Changes to a minibinder against a phage DUF3168 protein

The target was a DUF3168 domain-containing protein from an uncultured Caudovirales phage.

Target sequence: MNITQLRDAINTLLTDSPSLLGIYTLPNATTTPAIYVVGRQSVPSEWKVTGLEVTMREFPERLPTAMMGTVRVLQQWEAVMVQYTASGTSLADAMDRMVRRFPDATVRYFPGDDVAYERCRFIIPDMTVRNLYPAV

Starting minibinder: SNLFDLIIEAFRVLREMLREVKKGGKDPERYERLKEEAKRLGREVEEALKESSQSEEFREYIEEEGKERFERIERRYREIKS

In silico complex, binder last:
């Protein structure tokens, strides 16, 4: 599985009935689901977000191994859900769906305050990939 | 409601307690009501976490974060009332 397949799975999960995913409004007034894979480019600053935003990135972890001269890379992905201007309980419901779909993920909830929006972070391991690489 | 509804509600009540402190503690009866609600929700969250499939690390984080915020708010409130 790759990050594009994961993005599509999360998009489907969160837009199932009832839809919990927010929208981006582009400068030309078109809209798109508020889910974005961060790579070389971050979310464009001119895009307006309404509701729940999901941003995703590669989050690999290097692990020591018992084999001399090798390292193990655990493929992982980070998904951050930020609740901007949603009414009701959409973050809580989204978290519930995510935990049920990705039971091996590490989840952390961050309460909002005067300067920061309420959000949560999922670190989702790729349970199908176990790679050994030269340590050098 | 689900586990995360309880967790979010508990932190919402803590935010309301802090808001009363920022207003200078002018409504002590409301503060005490919020404090009792926060304690009740804390117990409900603790029980819900024990019944959930969430990791021990998640449970400890939520409980420690809630406790730290509650104690910090209480210290600020006592300073205003001294």

All structures and outcomes here are computed predictions, and none has been confirmed by experiment.

The first mutant changed phenylalanine 4 to threonine and phenylalanine 11 to tyrosine, and it ranked far lower than the starting design. Both positions lie on the binder's first helix. Phe4 had rested against Ala92, Met95, Asp96 and Val99 on a target helix, while Phe11 lay against the target's Tyr109 and Pro111. The mutant could not be placed reliably on the target, so there were no new contacts to inspect. Both changes put a hydroxyl into a largely nonpolar contact, and threonine also gives up much bulk, but this pair alone could not apportion the loss.

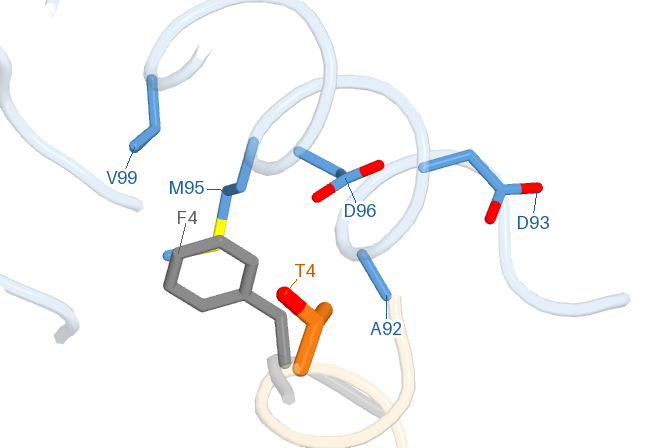
Phenylalanine 4 to threonine, laid onto the earlier pose beside target Ala92, Met95, Asp96 and Val99, with the old side chain gray, the new one orange and target residues blue. The close-ups each come from a single predicted structure, whose polar contacts are dashed; the text follows the consensus of the predictions, so the two can differ.

Changing aspartate 5 to tyrosine left the ranking about where it was. The binder's Asp5, also on the first helix, had sat close to the target's Asp93, pairing two negative charges. Tyrosine removed that pairing, hydrogen bonded to Asp93 and touched the target's Thr89 and Ala92. This looks like better chemistry, and the contacts do not explain why it brought no gain. The starting design remained the running best.

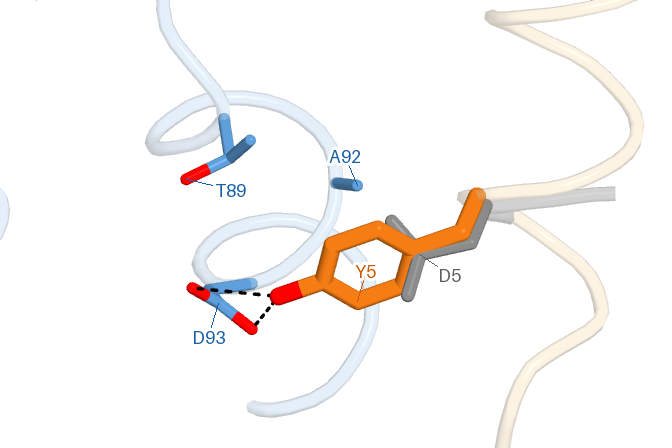
Aspartate 5 to tyrosine, with target Thr89, Ala92 and Asp93.

A mutant combining isoleucine 7 to valine with phenylalanine 11 to methionine ranked lower. The original side chains, a helical turn apart on the binder, had both leaned on the target's Tyr109, and their replacements gave no trustworthy pose. Valine is a carbon shorter than isoleucine, and methionine trades a flat ring for a flexible chain. Either could have loosened the fit around Tyr109, even though both are hydrophobic.

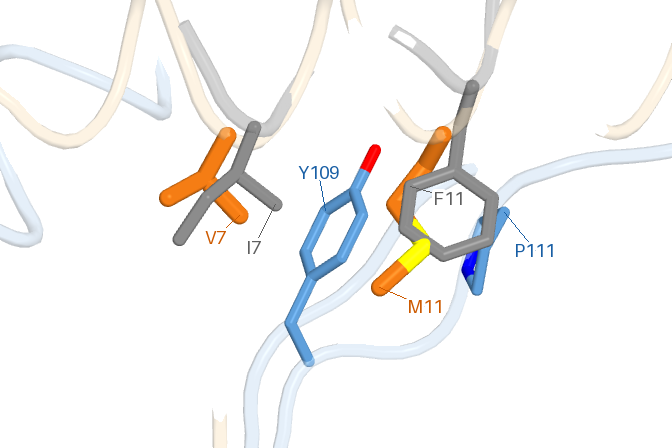
Isoleucine 7 to valine and phenylalanine 11 to methionine, with target Tyr109 and Pro111.

Phenylalanine 4 to arginine, made alone, ranked far lower. Arginine might seem a reasonable partner for the target's Asp96, but the ring it replaced had also covered Ala92, Met95 and Val99. The prediction found no convincing binding mode. Presumably a flexible, charged side chain was a poor substitute on this mostly nonpolar patch.

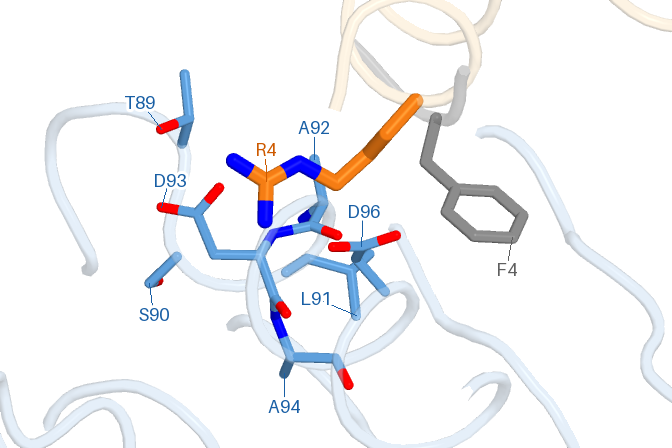
Phenylalanine 4 to arginine, laid onto the earlier pose, with target residues including Ala92, Asp93 and Asp96.

Next came phenylalanine 11 to tyrosine on its own, which ranked lower. The only addition was a hydroxyl on the ring that had met the target's Tyr109 and Pro111, yet the pose became uncertain. That hydroxyl may have lacked room or a hydrogen bonding partner. The drop was smaller than in the first mutant, suggesting that threonine at binder position 4 had added a cost of its own.

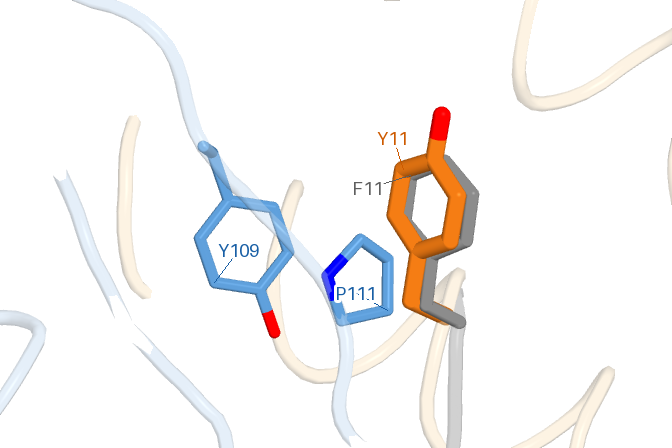
Phenylalanine 11 to tyrosine, with target Tyr109 and Pro111.

With asparagine 2 to lysine and phenylalanine 4 to leucine, the design ranked far lower. Asn2, in the loop leading into the binder's first helix, had touched the target's Asp96. Lysine offered an opposite charge there, but no dependable complex emerged to show a salt bridge. Leucine kept position 4 hydrophobic while giving up the ring's breadth, a plausible source of the loss, although the lysine may have contributed.

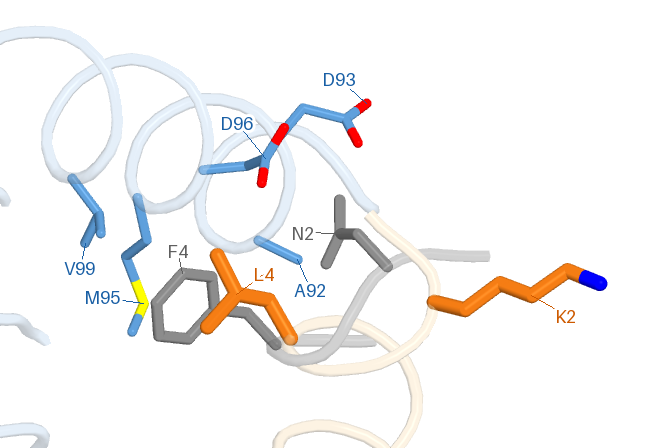
Asparagine 2 to lysine and phenylalanine 4 to leucine, with target Ala92, Asp93, Met95, Asp96 and Val99.

Isoleucine 7 to glutamate, paired with phenylalanine 58 to leucine, also ranked far lower. Ile7 had met the target's Tyr109, and Phe58, on the binder's third helix, had met Val107 on the same target strand. The mutant's placement was unresolved. Putting a carboxylate into a hydrophobic contact is usually costly, and shrinking position 58 could have thinned the packing further, but neither change was tested separately.

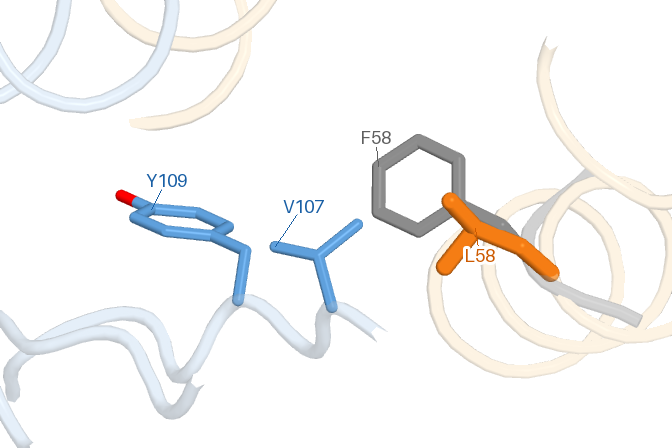
Phenylalanine 58 to leucine, laid onto the earlier pose, with target Val107 and Tyr109.

The change of phenylalanine 11 to glutamine ranked far lower. A polar amide replaced the ring against the target's Tyr109 and Pro111, and no credible pose remained. Tyrosine, which kept the ring, had cost less at this position. Together the two single changes suggest that the site favors a flat, nonpolar surface, as aromatic and proline rings often do.

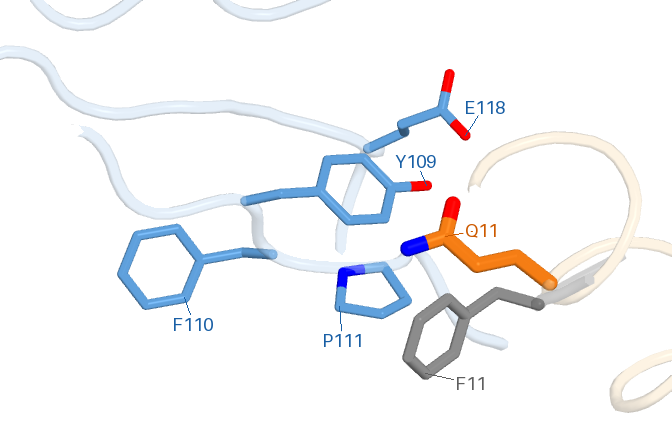
Phenylalanine 11 to glutamine, laid onto the earlier pose, with target Tyr109, Phe110, Pro111 and Glu118.

The mutant carrying phenylalanine 4 to tyrosine and glutamine 54 to leucine ranked lower. Gln54, in a binder loop, had only grazed the target's Val99 and Val107. Leucine could in principle have extended the hydrophobic contact there, but the complex was too uncertain to tell. Tyrosine preserved the ring at position 4, though its hydroxyl may have been awkward near the target's Met95 and Val99.

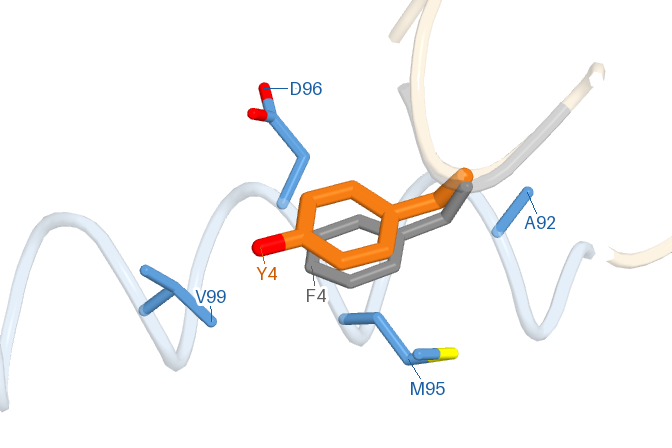
Phenylalanine 4 to tyrosine, with target Ala92, Met95, Asp96 and Val99.

Combining phenylalanine 4 to leucine with phenylalanine 58 to tryptophan sent the design far down the ranking. This shrank the side chain facing the target helix and enlarged the one facing the target's Val107, leaving no reliable pose. If the extra bulk compensated at all, it was not enough. Both mutants containing Leu4 had now fared poorly, which cast suspicion on it without isolating it.

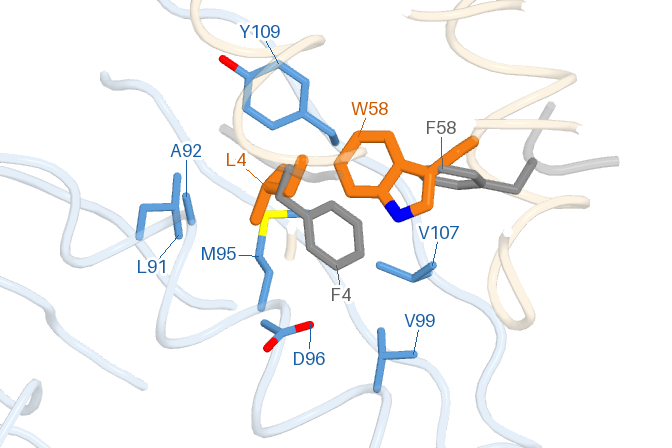
Phenylalanine 4 to leucine and phenylalanine 58 to tryptophan, laid onto the earlier pose, with target residues including Met95, Val99, Val107 and Tyr109.

Phenylalanine 4 to tryptophan together with isoleucine 62 to methionine ranked lower. Ile62, on the binder's third helix, had been another of the side chains gathered around the target's Tyr109. Again the docking was ambiguous. Tryptophan may have been too large for the patch that Phe4 occupied, or methionine too flexible to replace a branched side chain.

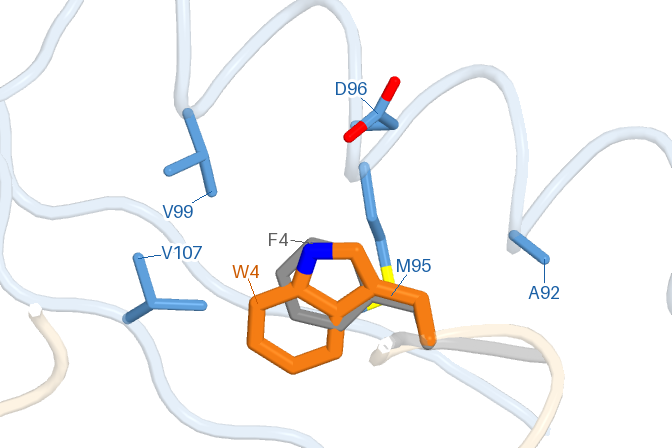
Phenylalanine 4 to tryptophan, with target Ala92, Met95, Asp96, Val99 and Val107.

On its own, phenylalanine 4 to methionine ranked far lower. The ring's contacts with the target helix gave way to no well-defined pose, so hydrophobicity alone was apparently insufficient. Every mutant with a nonaromatic residue at binder position 4 had fallen far, while those with tyrosine or tryptophan fell less. Allowing for the accompanying changes, this points to a preference for a ring of phenylalanine's size and shape.

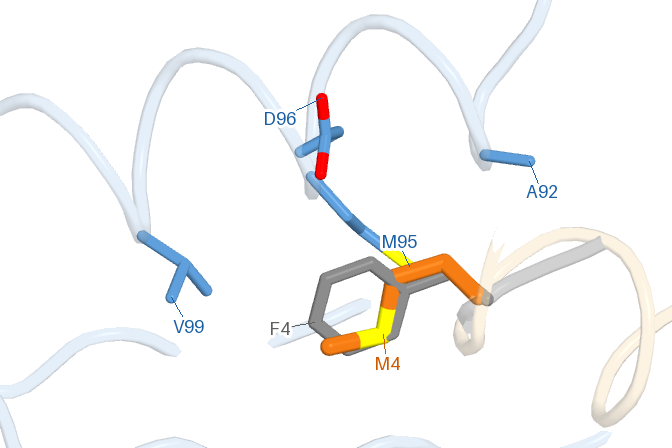
Phenylalanine 4 to methionine, with target Ala92, Met95, Asp96 and Val99.

The mutant with aspartate 5 to arginine and isoleucine 8 to valine ranked far higher and became the running best. Where Asp5 had faced a like charge, Arg5 formed a salt bridge with the target's Asp93 and lay against Ala92. Val8, on the same binder helix, kept isoleucine's contacts with the target's Ala92 and Tyr109, while the binder's Phe58 lost touch with Val107. The charge reversal is the tempting explanation. Since tyrosine had also removed the repulsion without benefit, a positive charge may be what mattered, but the valine's share was not separated. Both changes were carried forward.

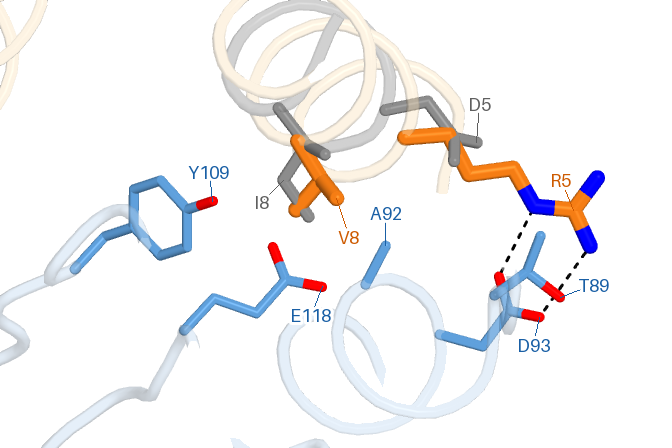
Aspartate 5 to arginine and isoleucine 8 to valine, with target Thr89, Ala92, Asp93, Tyr109 and Glu118.

Tyrosine 61 to proline ranked higher than the running best and was kept. Tyr61, in the binder's third helix, had leaned on the target's Arg108 and hydrogen bonded to the backbone of Tyr109. Proline retained the Arg108 contact but lost the hydrogen bond, and the binder's Phe58 returned to the target's Val107. Proline usually disturbs a helix, so the gain is not an obvious one. A small adjustment may have seated the helix better against the target strand, though the contacts leave the cause open.

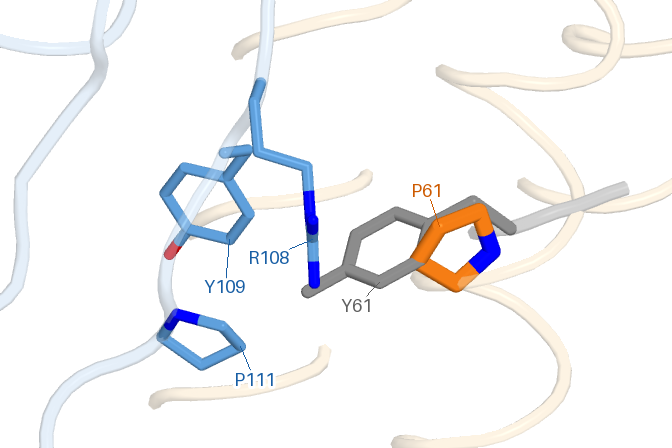
Tyrosine 61 to proline, with target Arg108, Tyr109 and Pro111.

Valine 8 to tyrosine with arginine 15 to leucine ranked higher again, making this mutant the running best. Tyr8 exchanged valine's contacts with the target's Ala92 and Tyr109 for a neighboring loop, touching Gly88 and Thr89 and hydrogen bonding to the Gly88 backbone. Farther along the binder's first helix, Arg15 had lain against the target's Asp113 without a salt bridge, and Leu15 touched both Asp113 and Asp114. Elsewhere, the binder's Arg69 gained a salt bridge to Asp113, and its Asn2 hydrogen bonded to Asp93 and regained contact with Asp96. Tyrosine may have anchored one loop while the removal of Arg15 opened the other to Arg69, but the gain belongs to the pair.

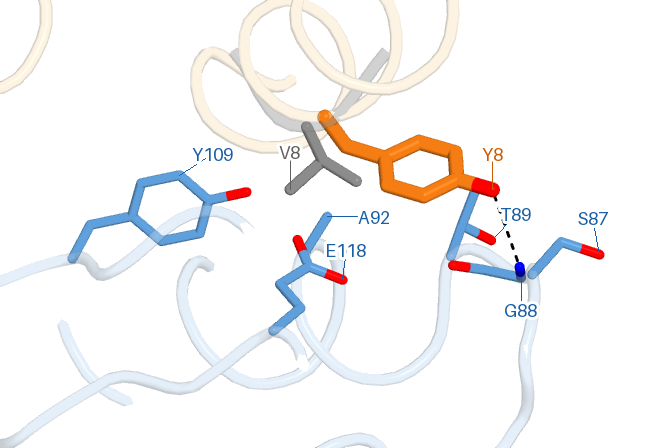
Valine 8 to tyrosine, with target residues including Gly88, Thr89, Ala92 and Tyr109.

A mutant changing isoleucine 7 to tyrosine and leucine 18 to phenylalanine ranked far lower than the running best. On the binder's first helix, Ile7 had sat against the target's Tyr109, whereas Leu18 only brushed Asp114. With both enlarged, the prediction no longer settled on a pose. The rings could have crowded the interface or the binder's own core, and neither change was kept.

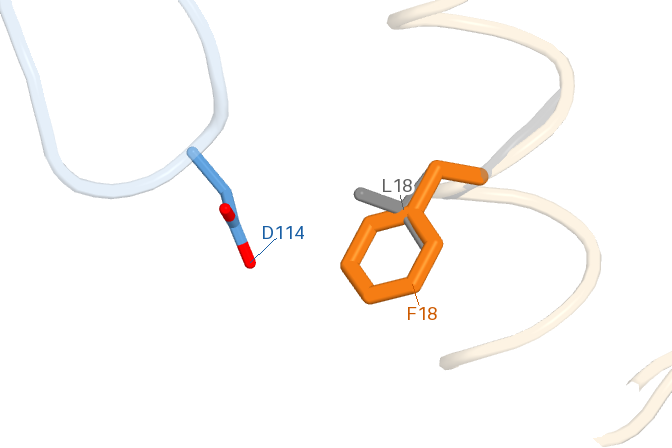
Leucine 18 to phenylalanine, laid onto the earlier pose, with target Asp114.

The best design overall carried aspartate 5 to arginine, isoleucine 8 to tyrosine by way of valine, arginine 15 to leucine and tyrosine 61 to proline. It ranked far higher than the start, with a confidently predicted interface.

Final sequence: SNLFRLIYEAFRVLLEMLREVKKGGKDPERYERLKEEAKRLGREVEEALKESSQSEEFREPIEEEGKERFERIERRYREIKS

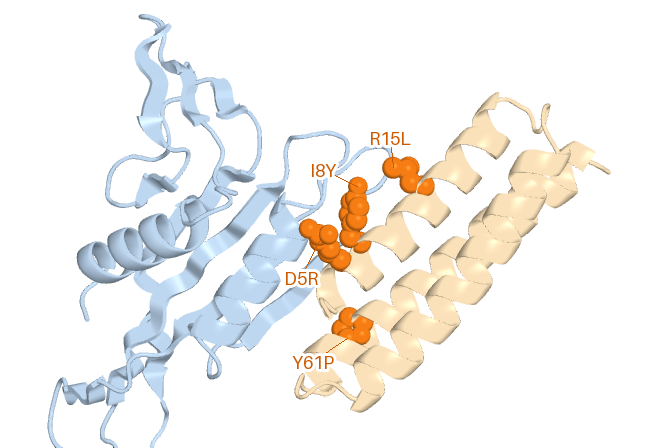
The whole final complex, with the target pale blue, the binder pale orange and the side chains that differ from the start as orange spheres.

For this target, the predictions favor a closely fitted hydrophobic center. The binder's Phe4 covers the target helix at Ala92, Met95, Asp96 and Val99, and its Phe11 meets Tyr109 and Pro111. Single changes at either position ranked lower, so both are best kept as phenylalanine. The binder's Ile7 and Ile62 against Tyr109, and Phe58 against Val107, also appear worth keeping, although they were changed only in pairs. Polar or charged replacements in this center are to be avoided, and even modest changes of size or shape look risky.

Around that center, the predictions favor positive partners for the target's aspartates, with the binder's Arg5 at Asp93, Arg69 at Asp113 and Lys22 at Asp114. They also favor tyrosine at binder position 8 reaching the target's Gly88 backbone, in company with leucine at 15, and proline over tyrosine at 61 beside the target's Arg108. A nearby acid does not always call for a basic residue, as position 4 showed, and an added hydrogen bond does not guarantee a better predicted fit.